# Antibody Fv design against a DUF2283 domain-containing protein

The target is a DUF2283 domain-containing protein from an Alphaproteobacteria bacterium.

Target sequence: MRDMTEELEELEEFDYDEDGEISVLFYILGDIPIKVTCEDSFPFRAERGDTASRSLVLDNSMIRLINNADDVRKVSEAVFRDYCLSKGIKPS

Starting Fv, numbered sequentially along each chain: VH: EVQLVESGPALVKPTQTLTLTCSFSGFSRSTRSIMVSWIRQPPGKALEWLALIFDGRYITYITYSSSLKTRLTISKDTSKSQVVLTMTNMDPVDTATYYCARARRGGVRFSKYFDLWGRGTLVTVSS VL: QPVLTQPPSASGTPGQRVTISCSGSSSNIGKFDVSWYQQVPGTAPKLLIYGNNKRPSGVPDRFSGSKSATSASLAISGLQSEDEADYYCAATDSSLDDALVFGGGTKLTVL

A model of the two together, with the target as the first chain:
């Protein structure tokens, strides 16, 4: 059985565009804002807010954490952006 | 209209390898991904999930039932019109109707559900 | 034992409301959305409910689903003879590497 996180990391070098059914989902997991990119609702890339770098950083392990954690909230892009800014993180 | 049709042998002898094909049609030419699962049902018994493949432009993801994963292989034909399940070392307890189904994802977390099912194919494992 | 537990049978008379329970855990129903399938004997399963409580096109509104904590329930109001079938709940399970799990099924008899 292949780890979904490792499979998604193999694809992190892809330069994707808006063609094909790409969608973006936004989450807050505890204190962590997370942006997830999907193909046909299947998640393949995740970026988490990082207060040290003040930016979103690639971290595909967040996809599995969204599935496993107790305190995840799915939010709108606007809520995600405002939350990032409130923590000093550029929402990109 | 999207359709799924299972095909494979109706009879397999113990210890042989089963190969099942899920053929799908009616997909839009712009469709770039598919998520298909195999589920089986022994006569008079409950549904049992076996395997799932998501094959898209950016990722291929495969997962198996933990109890059966050493016996299962799921793959997609490079033509993108068929998904193949192989199950090794068949035994009479593996006698079942085998279904392929299209899976979808949704919800807060990445929940899965099966919105389209094939008609199923009965596989009998007997000497 | 199935990961999701359903009563093996249920019954009702035409016009009644029947509920079918599906009991799970924090790693499945407690986290993931539940789906329900109807299987008329001799036929393939059919999606009845997804997203805990959503009906696909063509499913009558007398079928409804709900979820509370680690349990889910399918309700059928205005029971009809054609509702006699097997009913299965399903969910993703994070403790099983995001595998799919089904309940053991409930045979509904319309008396």
């Amino acid at each position: 059985m292949r780890d979904m996180t490792e499979e998604l990391e193999e694809l992190e070098e892809f330069d994707y565009d808006e063609d094909g059914e790409i969608s973006v989902l936004f989450y807050i997991l505890g204190d962590i804002p997370i942006k997830v990119t999907c193909e046909d609702s299947f998640p393949f890339r995740a970026e988490r807010g990082d207060t040290a770098s003040r930016s979103l950083v690639l971290d595909n392990s967040m996809i599995r954490l969204i599935n496993n954690a107790d305190d995840v909230r799915k939010v709108s892009e606007a809520v995600f952006r405002d939350y990032c800014l409130s923590k000093g993180i550029k929402p990109s | 209209e999207v359709q799924l049709v299972e095909s494979g042998p109706a009879l397999v002898k113990p210890t042989q390898t089963l190969t099942l094909t899920c053929s799908f049609s009616g997909f839009s030419r712009s469709t770039r991904s598919i998520m298909v699962s195999w589920i089986r049902q022994p006569p008079g018994k409950a549904l049992e999930w076996l395997a799932l493949i998501f094959d898209g432009r950016y990722i291929t993801y495969i997962t198996y039932s933990s109890s059966l994963k050493t016996r299962l292989t799921i793959s997609k034909d490079t033509s993108k019109s068929q998904v193949v399940l192989t199950m090794t070392n068949m035994d009479p307890v593996d006698t079942a109707t085998y279904y392929c189904a299209r899976a979808r994802r949704g919800g807060v977390r990445f929940s899965k559900y099966f919105d389209l099912w094939g008609r199923g194919t009965l596989v009998t494992v007997s000497s | 034992q199935p990961v999701l537990t359903q009563p093996p049978s249920a019954s009702g008379t035409p016009g009644q409301r029947v509920t079918i329970s599906c009991s799970g855990s924090s790693s499945n129903i407690g986290k993931f959305d539940v789906s329900w399938y109807q299987q008329v004997p001799g036929t393939a399963p059919k999606l009845l409910i997804y997203g805990n409580n959503k009906r696909p096109s063509g499913v009558p509104d007398r079928f409804s689903g709900s979820k509370s904590a680690t349990s889910a329930s399918l309700a059928i109001s205005g029971l009809q003879s054609e509702d006699e079938a097997d009913y299965y709940c399903a969910a993703t399970d994070s403790s099983l590497d995001d595998a799919l799990v089904f309940g053991g099924g409930t045979k509904l008899t319309v008396l």

All structures and binding outcomes here are computed predictions, not measurements.

1. Does heavy-chain p.Gly107Phe reduce affinity for the target? Yes, predicted affinity falls sharply. Gly107, in CDR-H3, only grazes target Tyr27 and Lys74, and with phenylalanine the model cannot place the binder reliably. The loop may need glycine's small size or backbone freedom. The starting design stays.

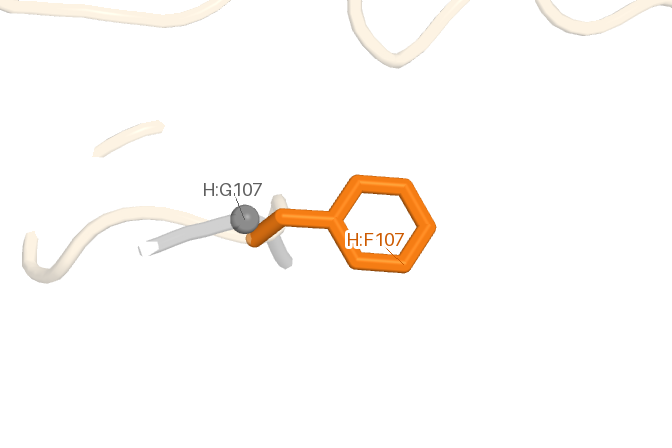
Heavy-chain p.Gly107Phe on the earlier pose, with the old side chain gray, the new one orange, and no target residue (otherwise blue) near enough to draw. In every panel, a dashed line is a polar contact in that particular model; a bond that most other predictions lack is treated as absent in the text.

2. Does the heavy-chain p.Arg105Tyr variant lose affinity? No, it is predicted to gain. In CDR-H3, Arg105 rests against target Ser41 and Phe42; tyrosine keeps both and reaches Pro43. A ring probably suits this largely nonpolar patch better than a flexible, charged side chain. Light-chain Lys31 also gains a salt bridge to target Asp70. This becomes the best design so far.

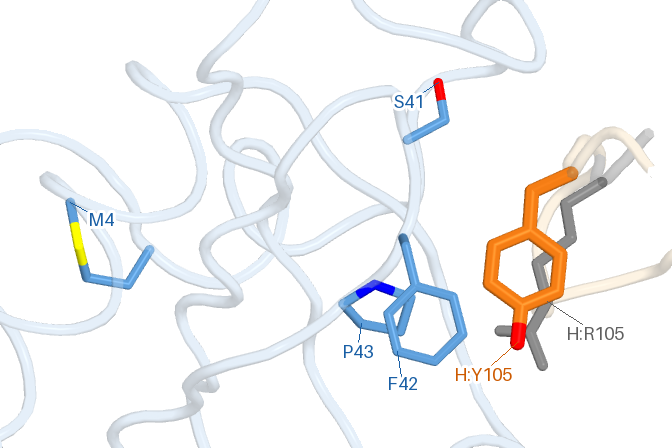
Heavy-chain p.Arg105Tyr with target Ser41, Phe42 and Pro43.

3. Is heavy-chain p.Arg57Tyr/light-chain p.Phe32Tyr better, worse or a tie? Much worse, by prediction. Heavy-chain position 57, in CDR-H2, keeps its backbone hydrogen bond to target Glu39 but gives up a positive charge beside that acid. Light-chain position 32, in CDR-L1, loosens its hold on target Asn67, and heavy-chain Phe110 loses contact with target Ile63 and its bond to Asn67. Either swap could be responsible, and neither is kept.

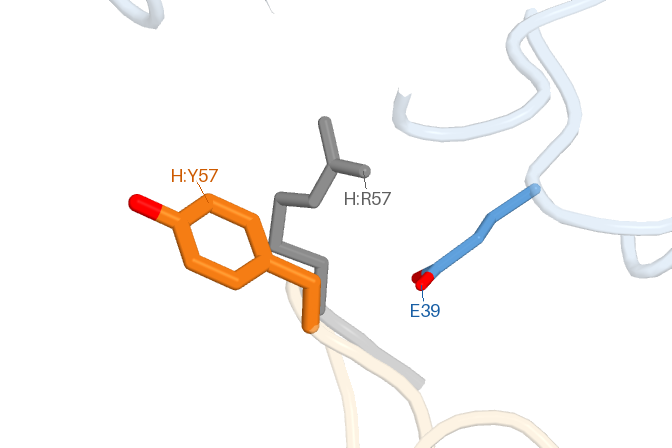
Heavy-chain p.Arg57Tyr with target Glu39.

4. Does light-chain p.Ser94Ala help or harm binding? Neither, really, in the model. Ser94, in CDR-L3, touches and hydrogen-bonds to target Asn68, whereas alanine lacks the hydroxyl and only brushes Asn67 and Asn68. The bond seems dispensable, though new contacts in the shifted pose may compensate. Serine stays.

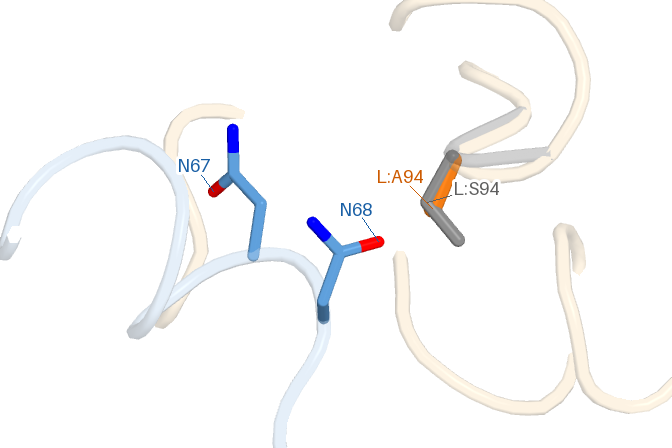
Light-chain p.Ser94Ala with target Asn67 and Asn68.

5. Does heavy-chain p.Gly56Val reduce affinity? Yes, the computed drop is large. Gly56, in CDR-H2, makes only glancing contact with target Glu39, and valine adds little. The binder shifts, breaking the hydrogen bonds from heavy-chain Ser33 to target Asp40 and from heavy-chain Arg57 to target Glu39. Glycine, which stays, probably allows a loop shape that a side chain would strain.

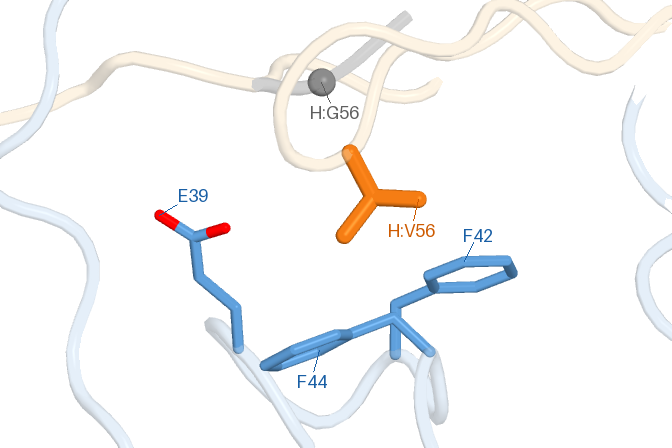
Heavy-chain p.Gly56Val with target Glu39, Phe42 and Phe44.

6. Does the heavy-chain p.Phe54Arg/light-chain p.Asp97Glu variant lose affinity? Yes, a great deal, according to the prediction. Heavy-chain Phe54, in CDR-H2, lies against target Glu39 and Phe42. Arginine still touches Phe42 and forms salt bridges to target Glu39 and Asp40, but the pose moves and heavy-chain Tyr58 loses its backbone bond to Glu39. Light-chain position 97, in CDR-L3, loses its faint contact with target Arg64. The new charge pairs may not repay the lost ring, though the swaps cannot be judged separately. Both are dropped.

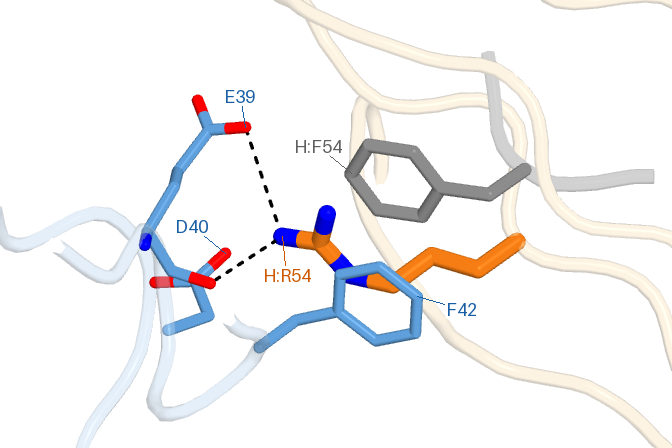
Heavy-chain p.Phe54Arg with target Glu39, Asp40 and Phe42.

7. Is heavy-chain p.Ser33Phe/p.Gly56Ala better, worse or a tie? The prediction is much worse. In CDR-H1, serine's hydrogen bond to target Asp40 gives way to a ring pressed against target Asp19, Gly20 and Glu39, acidic surroundings likely to suit it poorly. Ala56 still only skims Glu39. As with Val56, the pose shifts, heavy-chain Arg57 loses its bond to Glu39 and heavy-chain Tyr58 leaves target Ile22, so losing glycine may contribute. Neither swap is kept.

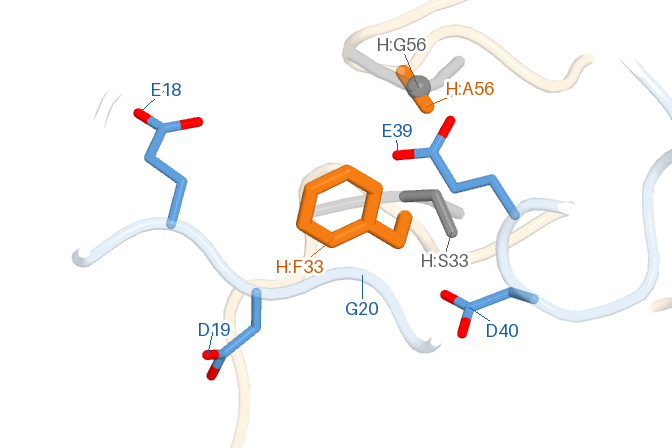
Heavy-chain p.Ser33Phe/p.Gly56Ala with target Asp19, Gly20, Glu39 and Asp40.

8. Does heavy-chain p.Tyr105Gln/p.Phe110Leu help or harm binding? It harms predicted binding severely. Gln105 hydrogen-bonds to the backbone of target Ser41 but no longer reaches Pro43. Phe110, also in CDR-H3, nestles among target Leu25, Tyr27, Pro43, Ile63 and Ile66, while its backbone bonds to Asn67; leucine retains only Leu25 and Pro43. Both swaps remove a ring and shrink the nonpolar contact, so either may matter. The aromatics stay.

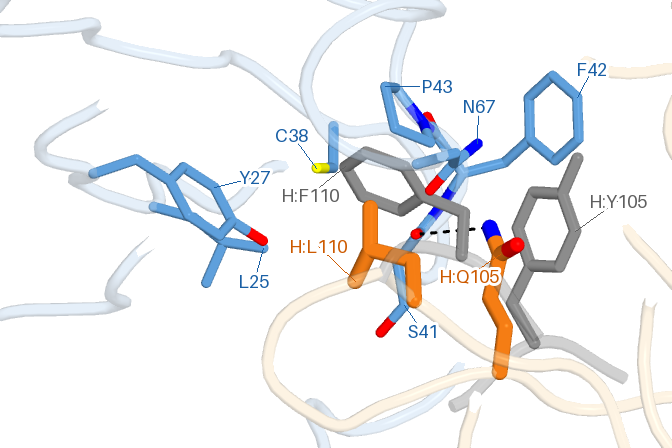
Heavy-chain p.Tyr105Gln/p.Phe110Leu with target Leu25, Tyr27, Ser41, Phe42, Pro43 and Asn67.

9. Does heavy-chain p.Arg109Met reduce affinity? Yes, modelled affinity drops steeply. Arg109, in CDR-H3, hydrogen-bonds to the backbone of target Ile66, Asn67 and Ala69, around the end of a helix. Methionine lies against target Ile66 and Val72 but cannot donate those bonds, and neighboring heavy-chain Phe110 loosens too. Arginine's polar tip appears to anchor the loop, and it stays.

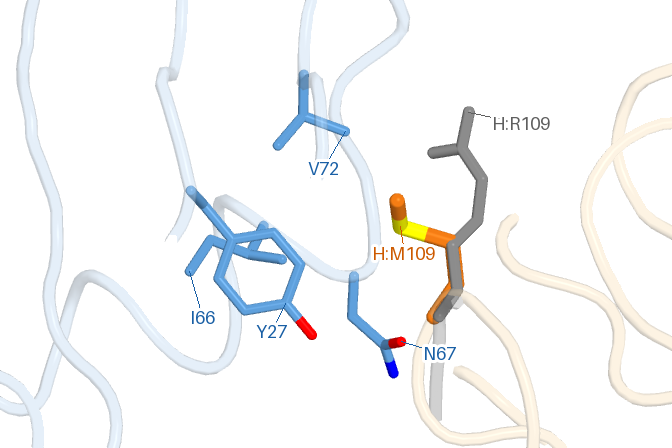
Heavy-chain p.Arg109Met with target Ile66, Asn67 and Val72.

10. Does the heavy-chain p.Val108Glu variant lose affinity? Yes, a clear loss is predicted. This CDR-H3 position keeps its backbone bond to target Tyr27, and glutamate touches target Lys74 without forming a salt bridge. Heavy-chain Arg109 slips off target Val72, and heavy-chain Phe110 off target Ile63. An unpaired charge may unsettle the loop. Valine stays.

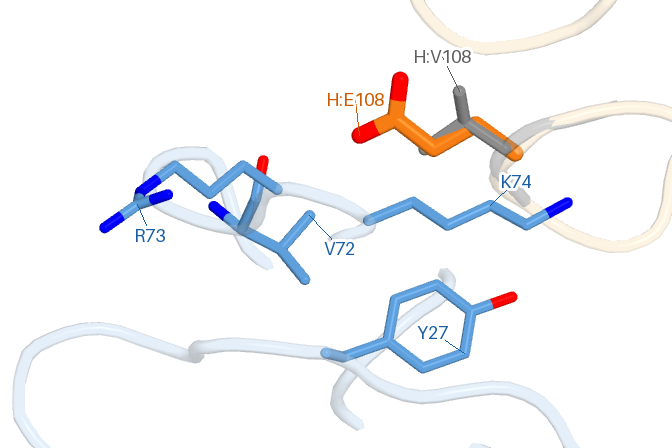
Heavy-chain p.Val108Glu with target Tyr27, Val72 and Lys74.

11. Is heavy-chain p.Phe110Ile better, worse or a tie? Far worse, as modelled. Isoleucine keeps target Pro43 and the backbone bond to Asn67 but loses Leu25, Tyr27, Ile63 and Ile66. This lone swap suggests that hydrophobicity is not enough: like leucine, isoleucine seems too short to fill the pocket. Phenylalanine stays.

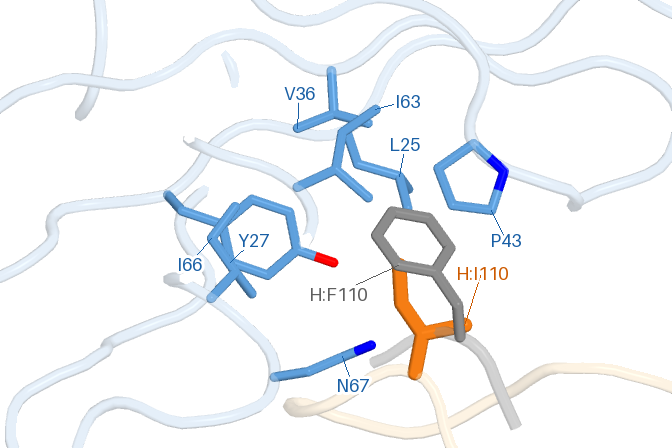
Heavy-chain p.Phe110Ile with target Leu25, Tyr27, Pro43, Ile63, Ile66 and Asn67.

12. Does heavy-chain p.Val108Ile help or harm binding? Neither: expected affinity is about the same. Both residues bond to target Tyr27 through their backbone, and the extra carbon adds no steady contact. Compared with the glutamate result, this suggests that a branched, nonpolar side chain suits the position. Valine stays.

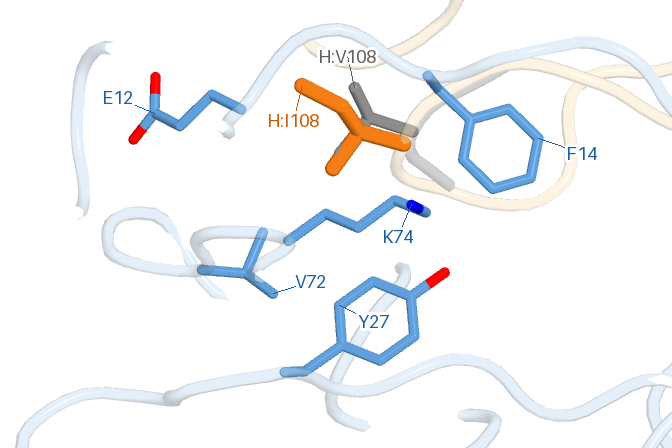
Heavy-chain p.Val108Ile with target Tyr27, Val72 and Lys74.

13. Does heavy-chain p.Ile59Gly/p.Lys112Met reduce affinity? No, predicted affinity rises greatly. Ile59, in CDR-H2, leans on target Phe42 and Phe44, and glycine gives up both, while position 112, in CDR-H3, has no lasting target contact before or after. Heavy-chain Tyr61 now reaches Phe44, and the backbones of heavy-chain Tyr105 and Gly107 bond to target Ser41 and Lys74, respectively, although heavy-chain Tyr58 lets go of target Glu39. The loops may settle more comfortably, but the contacts do not reveal which swap helps. Both enter the best design so far.

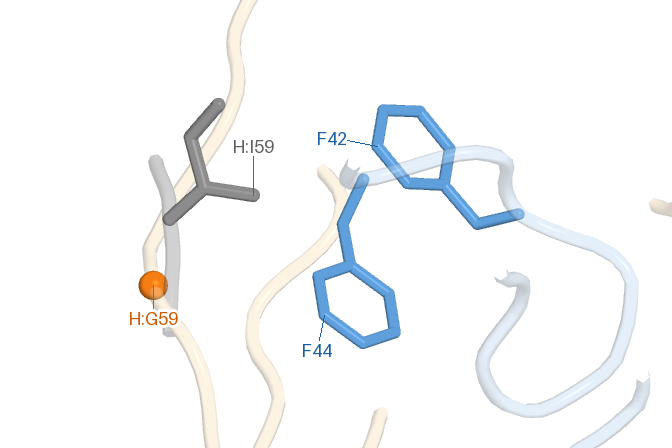
Heavy-chain p.Ile59Gly with target Phe42 and Phe44.

14. Does the heavy-chain p.Arg32Lys/p.Tyr105Asn variant lose affinity? Yes, the model shows a clear loss. Arg32, in CDR-H1, now forms a salt bridge with target Asp19, which lysine fails to keep despite its like charge. Asn105 bonds to the backbone of target Ser41 but leaves Phe42 and Pro43. This fits a preference for a ring at 105, though the lost salt bridge could also explain it. Neither swap is kept.

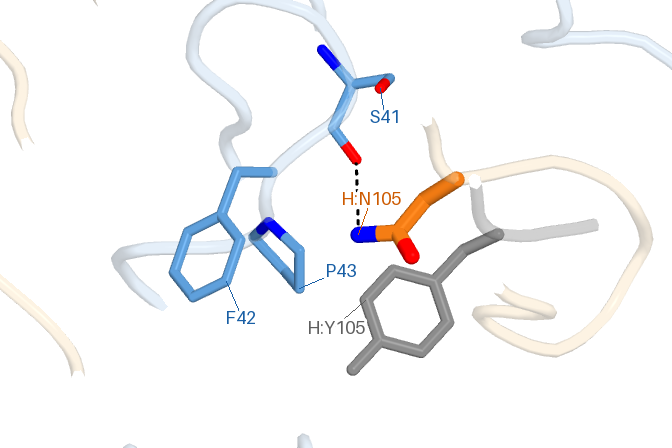
Heavy-chain p.Tyr105Asn with target Ser41, Phe42 and Pro43.

15. Is heavy-chain p.Arg109Tyr/light-chain p.Asp98Ser better, worse or a tie? Worse, by prediction. Heavy-chain Tyr109 touches target Ile66 and Val72 and bonds to the Val72 backbone, but forfeits arginine's bonds to Ile66 and Ala69. Light-chain Ser98, in CDR-L3, keeps aspartate's hydrogen bond to target Asn67 but not its packing, and the pose shifts. The methionine result makes losing arginine a plausible cause, without clearing the serine. Both are dropped.

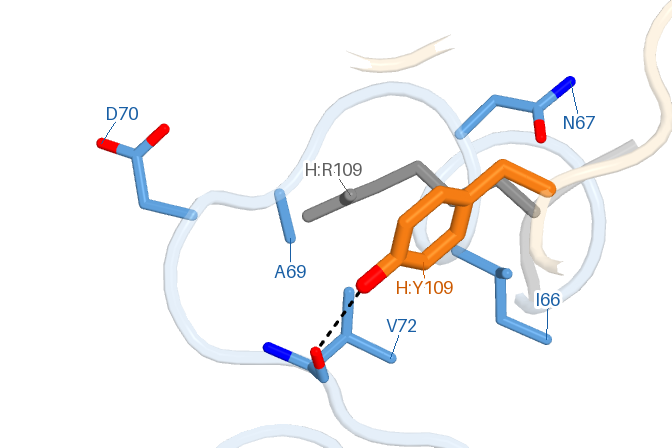
Heavy-chain p.Arg109Tyr with target Ile66, Asn67, Ala69 and Val72.

16. Does heavy-chain p.Ser30Thr/light-chain p.Asp97Asn help or harm binding? Neither, really; computed affinity holds steady as the pose shifts. Heavy-chain Ser30, in CDR-H1, only brushes target Glu18 and Asp19, and threonine makes no lasting contact. Light-chain Asn97 loses the salt bridge that aspartate makes here with target Arg64, which suggests that this pairing adds little. Neither swap is carried forward.

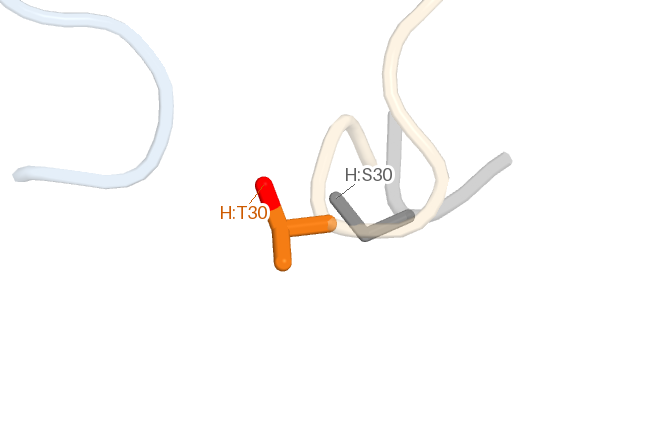
Heavy-chain p.Ser30Thr, with no target residue near enough to draw.

The best design overall comes from trial 13 and carries heavy-chain p.Ile59Gly/p.Arg105Tyr/p.Lys112Met. It is predicted to bind far better than the start, with a confidently modelled interface.

Final sequences: VH: EVQLVESGPALVKPTQTLTLTCSFSGFSRSTRSIMVSWIRQPPGKALEWLALIFDGRYGTYITYSSSLKTRLTISKDTSKSQVVLTMTNMDPVDTATYYCARARYGGVRFSMYFDLWGRGTLVTVSS VL: QPVLTQPPSASGTPGQRVTISCSGSSSNIGKFDVSWYQQVPGTAPKLLIYGNNKRPSGVPDRFSGSKSATSASLAISGLQSEDEADYYCAATDSSLDDALVFGGGTKLTVL

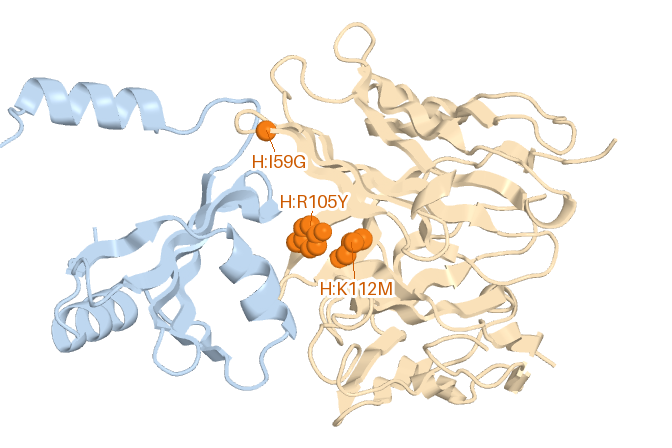
The final complex, with the target pale blue, the binder pale orange and the side chains that differ from the start as orange spheres.

The predictions favor a binder anchored by heavy-chain CDR-H3. Position 110 wants phenylalanine to fill the pocket lined by target Leu25, Tyr27, Val36, Pro43, Ile63 and Ile66. Position 109 wants arginine's hydrogen bonds to the target backbone, and 105 favors tyrosine across target Ser41, Phe42 and Pro43. Valine or isoleucine serves at 108, and glycine at 107.

Around this core, the favored design keeps heavy-chain Phe54, Tyr58 and Tyr61 over target Phe42 and Phe44, and heavy-chain Arg32, Ser33 and Arg57 against target Asp19, Asp40 and Asp17, respectively, though none of these is tested alone. Heavy-chain Gly59 and Met112 are supported only as a pair. The light chain meets the target around Asn67 and Asn68, where its Ser94 hydroxyl seems optional, as does its Asp97 charge beside target Arg64.

The predictions argue against added bulk at heavy-chain Gly56 or Gly107, an acid at 108, a purely nonpolar side chain at 109 and a smaller aliphatic one at 110.